# Designing a small binder for ribosomal protein uL30

The binder covers a patch of helix, loop and strand on large ribosomal subunit protein uL30 from an unclassified Methanothrix. The patch is rich in positively charged side chains, with a little nonpolar surface beside them.

Target sequence: MFAVVRLRGEVNLRPEVKDTLAMLRIHRVNHCAVVGENHHYRGMIQKVKDYVAWGKIDDDTLAMLLEKRGRLSGNRRLTEQFLKENTPYRSFREFASAVNSGSASLTDYGIKPIFRLHPARGGLKTTKKTAGQGGDVGFREDLADLIKRMR

Starting design, a 90-residue minibinder: MTFEEKHKMIYDESVSVEEKLLLLVQLFVELDEKNGKVEELVEKMEDLFDDAFNVMDKYRGKPELVEEMQKELNKIRPKYEELVEIAKKQ

Predicted structure:
């Protein structure tokens, strides 16, 4: 799975960029989408690359997001009790592993694939440059570290 | 395309159910941009945003289920209209 975190909140986005951010379900800054690793999502991420930090998400980071920020339809908090009662999975870690491998889908269980994150503790370097340029946007192998600072 | 043009299209019989759902997503983003400081509207907009995506996810690639998709769209539109009316009173 990819995680895609919106970092820039510019008001006057080009329509194509705005529509793509909406279709990724990250129409607000600090929202994080978890999406599949297919060419469709790769193409969408490329269109918005200047506004997001993104990368592969590991099972531990996804489990943390589900536990701390997971929401059901109607914005009710996701709990381990809900998992045990409504899914074949017993823990956030077991469920996260299944989702990340493609064996399970969040939306099939009524779980939002969007996580509202806190602003990054310690701040950001700059949202006007990529990680390779000394900034914060674009592809990141250290995405888990950024997400943990935004939990 | 303007907000008003998109708004008219979600009731236009010549526009597909799938396109109407995409237009609703765009309309929700526009409402959120104009009203994102009003807590009541924010919660309602996010619920409708989620509803639209849940319908698209459930029925994507299933043209035999277009009638079910239309029924779900018919549930979303009145909620969208309520949201528009609340936004007008701001």
């Amino acid at each position: 799975m990819f995680a895609v975190v919106r970092l820039r909140g510019e008001v006057n986005l080009r329509p194509e960029v705005k529509d793509t951010l909406a279709m990724l379900r990250i129409h607000r800054v600090n929202h994080c989408a978890v999406v599949g690793e297919n060419h469709h999502y790769r193409g969408m991420i490329q269109k918005v690359k200047d506004y997001v930090a993104w990368g592969k998400i590991d099972d531990d980071t996804l489990a943390m997001l589900l536990e701390k920020r997971g929401r059901l339809s109607g914005n009710r908090r996701l709990t381990e009790q809900f998992l045990k009662e409504n899914t074949p999975y017993r823990s956030f870690r077991e469920f996260a592993s299944a989702v990340n491998s493609g064996s399970a889908s969040l939306t099939d269980y009524g779980i939002k694939p969007i996580f509202r994150l806190h602003p990054a503790r310690g701040g950001l370097k700059t949202t006007k440059k990529t990680a390779g340029q000394g900034g914060d946007v674009g592809f990141r192998e250290d995405l888990a570290d950024l997400i943990k600072r935004m939990r | 395309m303007t907000f008003e043009e998109k708004h008219k299209m979600i009731y236009d019989e010549s526009v597909s159910v799938e396109e109407k759902l995409l237009l609703l997503v765009q309309l929700f983003v526009e409402l959120d941009e104009k009203n994102g400081k009003v807590e009541e509207l924010v919660e309602k907009m996010e619920d409708l945003f989620d509803d639209a995506f849940n319908v698209m996810d459930k029925y994507r690639g299933k043209p035999e289920l277009v009638e079910e998709m239309q029924k779900e769209l018919n549930k979303i539109r009145p909620k969208y209209e309520e949201l528009v009316e609340i936004a007008k009173k701001q």

All structures and effects on binding described here come from computer prediction, and none is a laboratory measurement. The binder meets the target mainly through its second and third helices. Each variant is built on the best design so far, the incumbent, and compared with it. Swaps always refer to binder residues.

1. In helix 3, Phe49 rests against the target's Ala22, Arg25 and His27. What happens with Phe49 to Met? The prediction is about level, so the starting design remains the incumbent. Met49 touches only His27, and the backbone of binder Gly36 loses its hydrogen bond to target Arg28. The aromatic ring appears dispensable here.

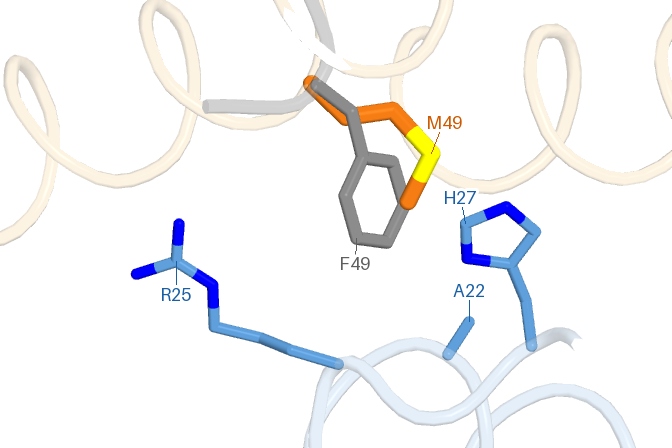
Phe49 to Met near target Ala22, Arg25 and His27, with the old side chain gray, the new one orange and the target's residues blue. Only one of the repeated predictions is pictured each time, with dashes for its possible hydrogen bonds; a bond that most other predictions lack is treated as absent in the text.

2. Gln26 in helix 2 lies against target Asp19, and Val42 in helix 3 against Arg28. How does Gln26 to Arg fare together with Val42 to Met and, again, Phe49 to Met? This variant comes out far ahead in the prediction, and all three swaps are kept. Arg26 forms a salt bridge with Asp19 and also lies along target Met23. Met42 still meets Arg28, while Met49 only grazes His27. The new charge pair is a plausible source of the gain, though its share cannot be separated from that of the methionines.

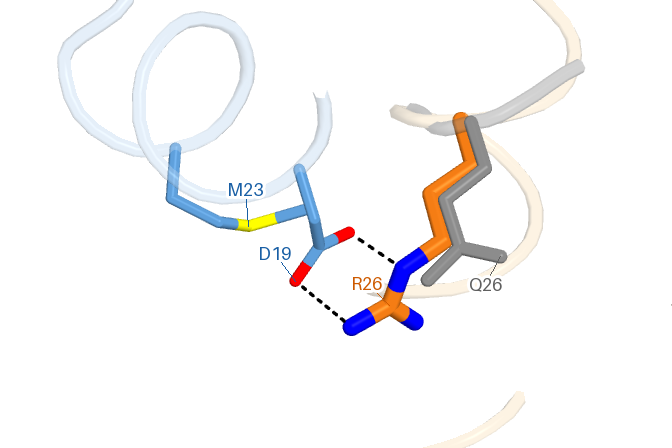
Gln26 to Arg, shown with target Asp19 and Met23.

3. Met42 leans on target Arg28, while Glu46, a turn further along helix 3, forms salt bridges with Lys112 and Arg116. What follows from Met42 to Tyr plus Glu46 to Val? The modelled interface deteriorates sharply, and no reliable binding arrangement emerges. Valine cannot pair with those basic residues and tyrosine may be too bulky, so either swap could be responsible.

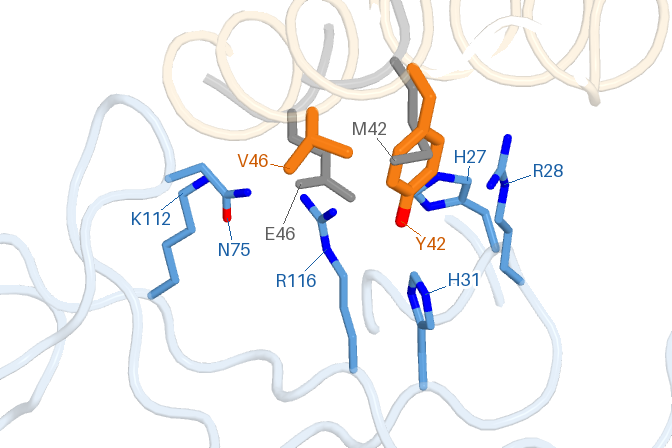
Met42 to Tyr and Glu46 to Val, with target residues including Arg28, Lys112 and Arg116.

4. Arg26 pairs with target Asp19, Glu33 in helix 2 with Lys18, and Asp50 in helix 3 with Arg25 and Lys112. What is the effect of Arg26 to Lys, Glu33 to Lys and Asp50 to Gly? The predicted effect is strongly negative, and the binder's placement becomes uncertain. Position 26 keeps its charge, but Lys33 would face another lysine, and glycine both removes an acid and tends to loosen a helix. Any of the three may contribute.

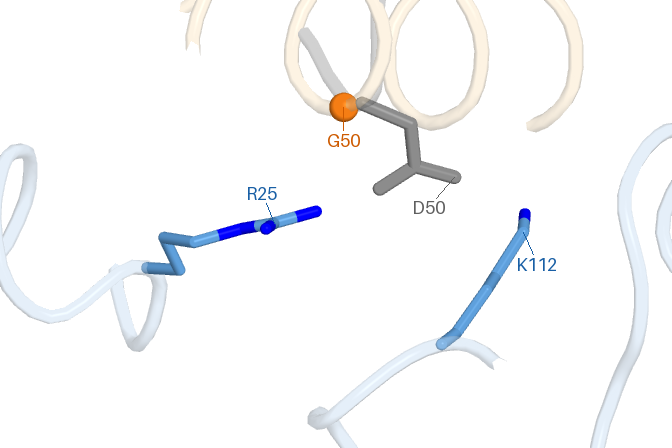
Asp50 to Gly near target Arg25 and Lys112, with the variant superimposed on the earlier design's pose.

5. Leu22 in helix 2 and Phe53 in helix 3 both contact the target's Met23, and Phe53 also touches Arg25. How does the design respond to Leu22 to Ala with Phe53 to Glu? Predicted affinity decreases greatly, and the model cannot place the binder with confidence. Shrinking one side chain and charging the other probably strips away the nonpolar cover around Met23.

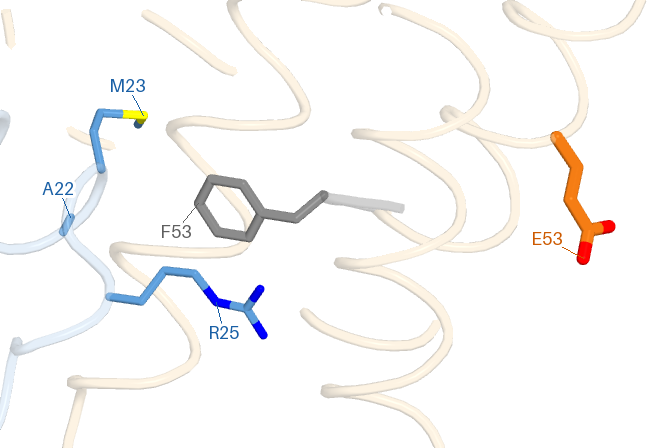
Phe53 to Glu beside target Ala22, Met23 and Arg25, with the variant overlaid on the earlier pose.

6. Asp32 in helix 2 hydrogen-bonds to target His27 and pairs with Arg28, while Glu46 pairs with Lys112 and Arg116. Where do Asp32 to His and Glu46 to Ile leave the design? It falls far behind in the prediction, without a dependable docked position. Both swaps take negative charge away from a basic surface, which is the likely cost.

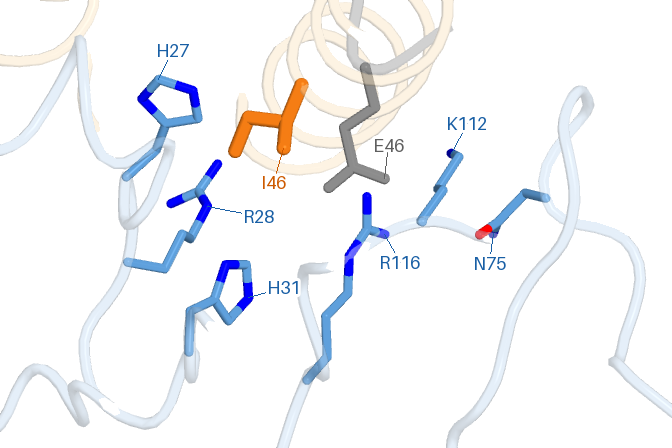
Glu46 to Ile, with target residues including Arg28, Lys112 and Arg116.

7. What if Glu46 to Asp is made alone, shortening the partner of target Lys112 and Arg116? The modelled interaction is essentially unchanged, and the incumbent keeps its glutamate. Asp46 holds the salt bridge to Arg116 but loses the one to Lys112, while binder Glu43 gains a hydrogen bond to target Asn75. An acid of either length seems to serve.

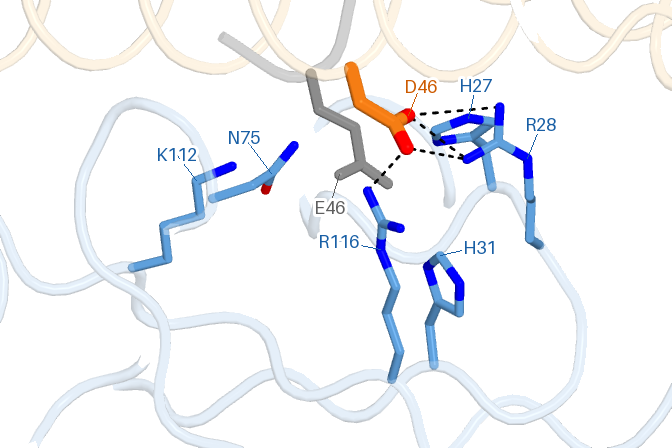
Glu46 to Asp, with target residues including Asn75, Lys112 and Arg116.

8. Arg26 contacts the target's Asp19 and Met23, and Phe53 its Met23 and Arg25. What comes of Arg26 to Glu combined with Phe53 to Trp? The modelled interaction gets much weaker, leaving no trustworthy pose. Glu26 would put like charges together at Asp19, and the larger ring may not fit. Tryptophan is not tested separately, so its own effect stays open.

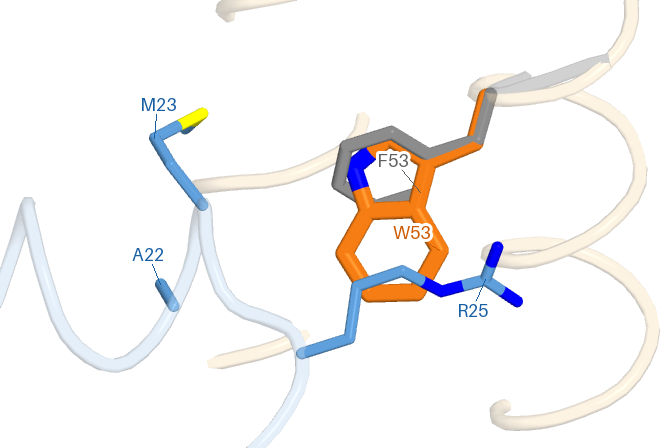
Phe53 to Trp near target Ala22, Met23 and Arg25, with the variant placed on the earlier design's pose.

9. Leu22 and Phe53 flank target Met23, and Asp47 in helix 3 forms a salt bridge with Lys112. What do Leu22 to Val, Asp47 to Thr and Phe53 to Met do together? Predicted affinity drops steeply, and the binder finds no convincing position. Valine and methionine remain nonpolar, so shape may matter around Met23, but the missing acid at position 47 could equally explain the loss.

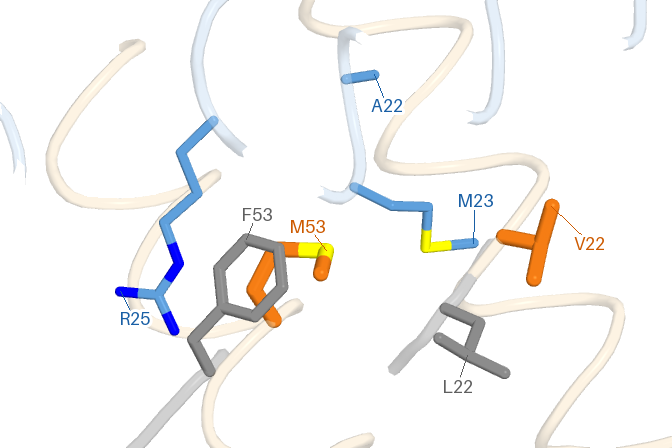
Phe53 to Met and Leu22 to Val, shown with target Ala22, Met23 and Arg25.

10. Glu33 pairs with target Lys18, and Glu46 with Lys112 and Arg116. How does Glu33 to Ala with Glu46 to His compare? The predicted effect is large and negative, and the binder shifts on the target. Ala33 hardly reaches Lys18, and His46 settles against target His27. Binder Asp32 loses its bonds to His27 and Arg28, although Asp57 finds a salt bridge with target Arg25. The two glutamates, or one of them, probably help hold the binder in register.

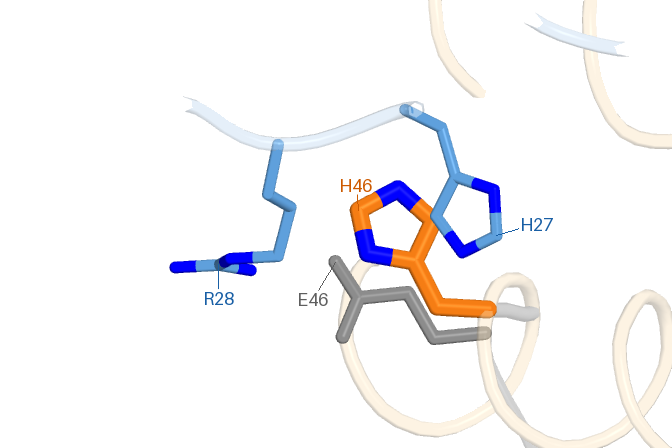
Glu46 to His near target His27 and Arg28, with the old binder superimposed on the new pose.

11. Glu43 in helix 3 only brushes the target's Asn75 and Arg116. What does Glu43 to Asn bring? The modelled interface improves greatly, and this variant becomes the incumbent. Asn43 nestles against Asn75 and hydrogen-bonds to Arg116. Binder Met45, Asp47 and Met49 also gain contact with target His27, Ser73 and Arg25, respectively. The shorter, neutral amide seems to let helix 3 seat better, so fit can outweigh charge even beside an arginine.

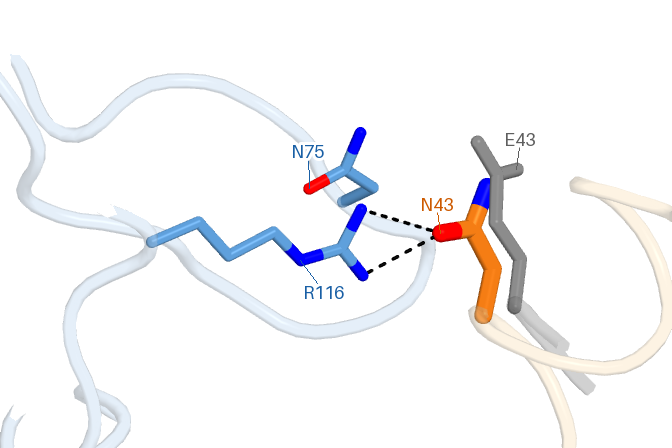
Glu43 to Asn, shown with target Asn75 and Arg116.

12. Met69 sits in helix 4 and has no lasting contact with the target. What is the result of Met69 to Phe? The variant comes out far behind in the prediction. Phe69 has no steady target contact either, yet the interface rearranges. Binder Leu21 gains contact with target Met23 as Arg26 loses it, and Met45 leaves His27. The rigid ring may disturb the packing of the binder's own helices, though the contacts do not establish this.

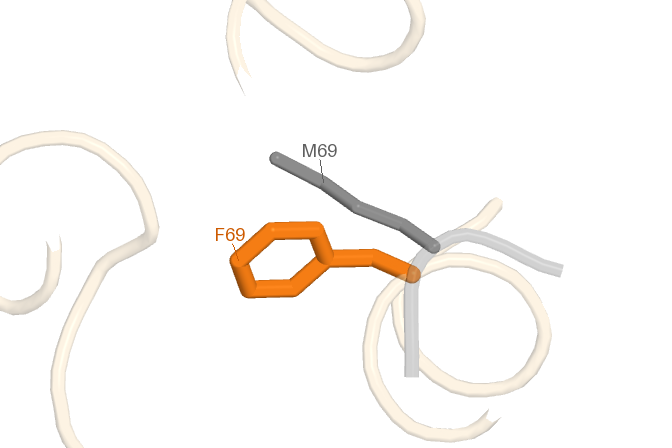
Met69 to Phe, with no target residue near enough to be drawn.

13. Glu46 and Asp47 both pair with target Lys112. Glu46 also bonds to Arg116 and Arg25, while Asp47 touches Ser73 and hydrogen-bonds to the backbone of Gly74. What happens with Glu46 to Arg and Asp47 to Glu? The modelled interaction weakens drastically, and no pose is credible. Arg46 would face positive charges, and the longer Glu47 may overshoot the backbone bond.

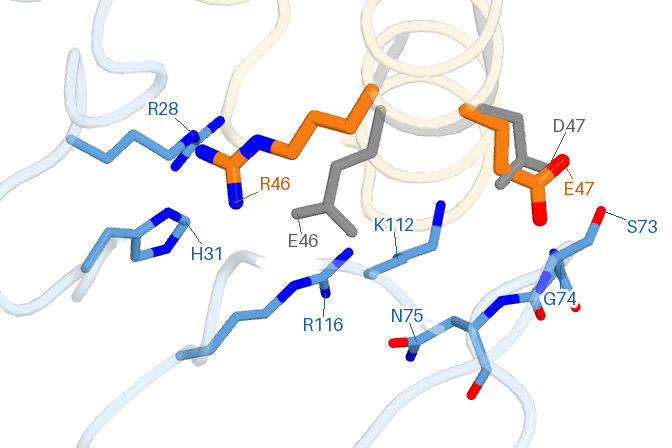
Glu46 to Arg and Asp47 to Glu near target Ser73, Gly74, Lys112 and Arg116, with the variant overlaid on the earlier pose.

14. Arg26 pairs with target Asp19 and lies on Met23, while Asp50 bridges Arg25 and Lys112. How do Arg26 to Tyr and Asp50 to Glu fare? Predicted affinity decreases sharply, and the binding geometry is left unresolved. Tyrosine cannot make the salt bridge, and glutamate keeps the charge but alters its reach. Either change might account for the result.

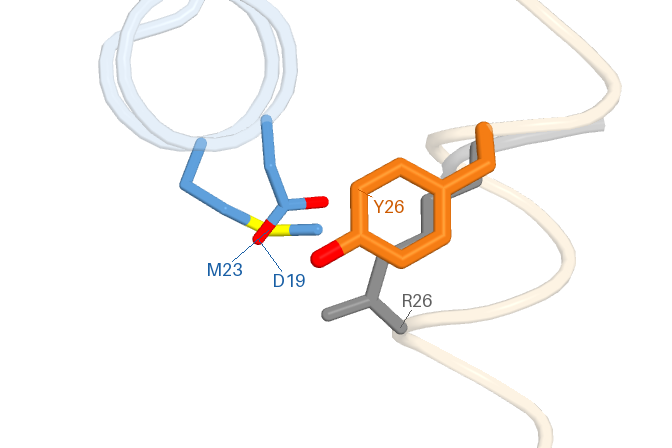
Arg26 to Tyr beside target Asp19 and Met23, with the variant set on the earlier design's pose.

15. Gly36, in the loop between helices 2 and 3, makes a backbone hydrogen bond to target Arg28, and Asp57 in helix 3 has no steady target contact. What is the effect of Gly36 to Glu with Asp57 to Glu? The predicted effect is positive, and both swaps are kept. Glu36 preserves the backbone bond and Glu57 still has no lasting partner, so the contacts do not explain the gain. Extra negative charge near a basic surface, or glutamate's greater liking for a helix compared with aspartate, may help.

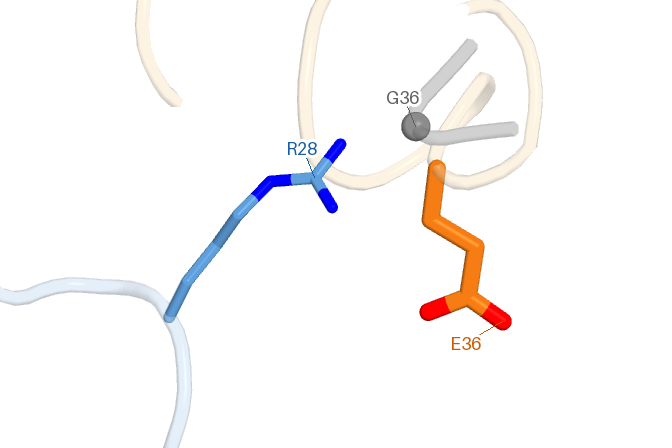
Gly36 to Glu, shown with target Arg28.

The best design overall is variant 15, which carries Gln26 to Arg, Gly36 to Glu, Val42 to Met, Glu43 to Asn, Phe49 to Met and Asp57 to Glu. It stands far ahead of the starting design in the prediction, with a confidently modelled interface.

Final sequence: MTFEEKHKMIYDESVSVEEKLLLLVRLFVELDEKNEKVEELMNKMEDLMDDAFNVMEKYRGKPELVEEMQKELNKIRPKYEELVEIAKKQ

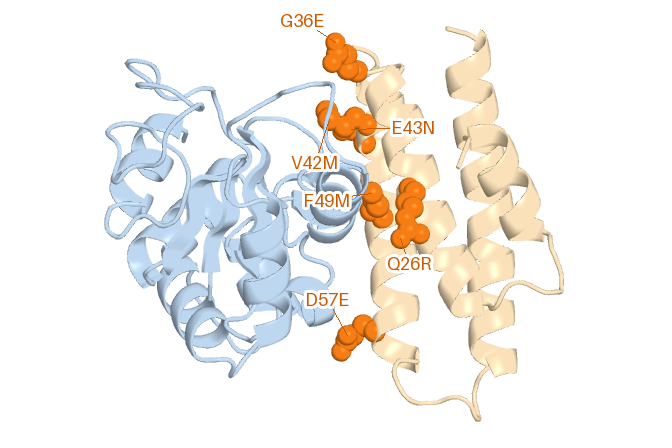
The final complex, with the target pale blue, the binder pale orange and the side chains that differ from the start as orange spheres.

For this target, the predictions favor a binder that answers the basic patch with well-placed acids: Asp32 for target Arg28, Glu33 for Lys18, Glu or Asp at 46 for Arg116, Asp47 for Lys112, and Asp50 for Arg25 and Lys112. They favor Arg26 opposite target Asp19 and, on the clearest single-swap evidence, a small amide at 43 beside Asn75 and Arg116. Nonpolar side chains complete the modelled interface, with Leu22, Val25 and Phe53 around target Met23, Val29 and Met45 at His27, and Met42 against Arg28 and Arg116.

The predictions argue against removing or reversing the paired charges, reshaping the cover over Met23, and placing phenylalanine at 69, away from the interface. Apart from the last, these warnings rest on combined swaps, so they apply more firmly to groups of positions than to any single one.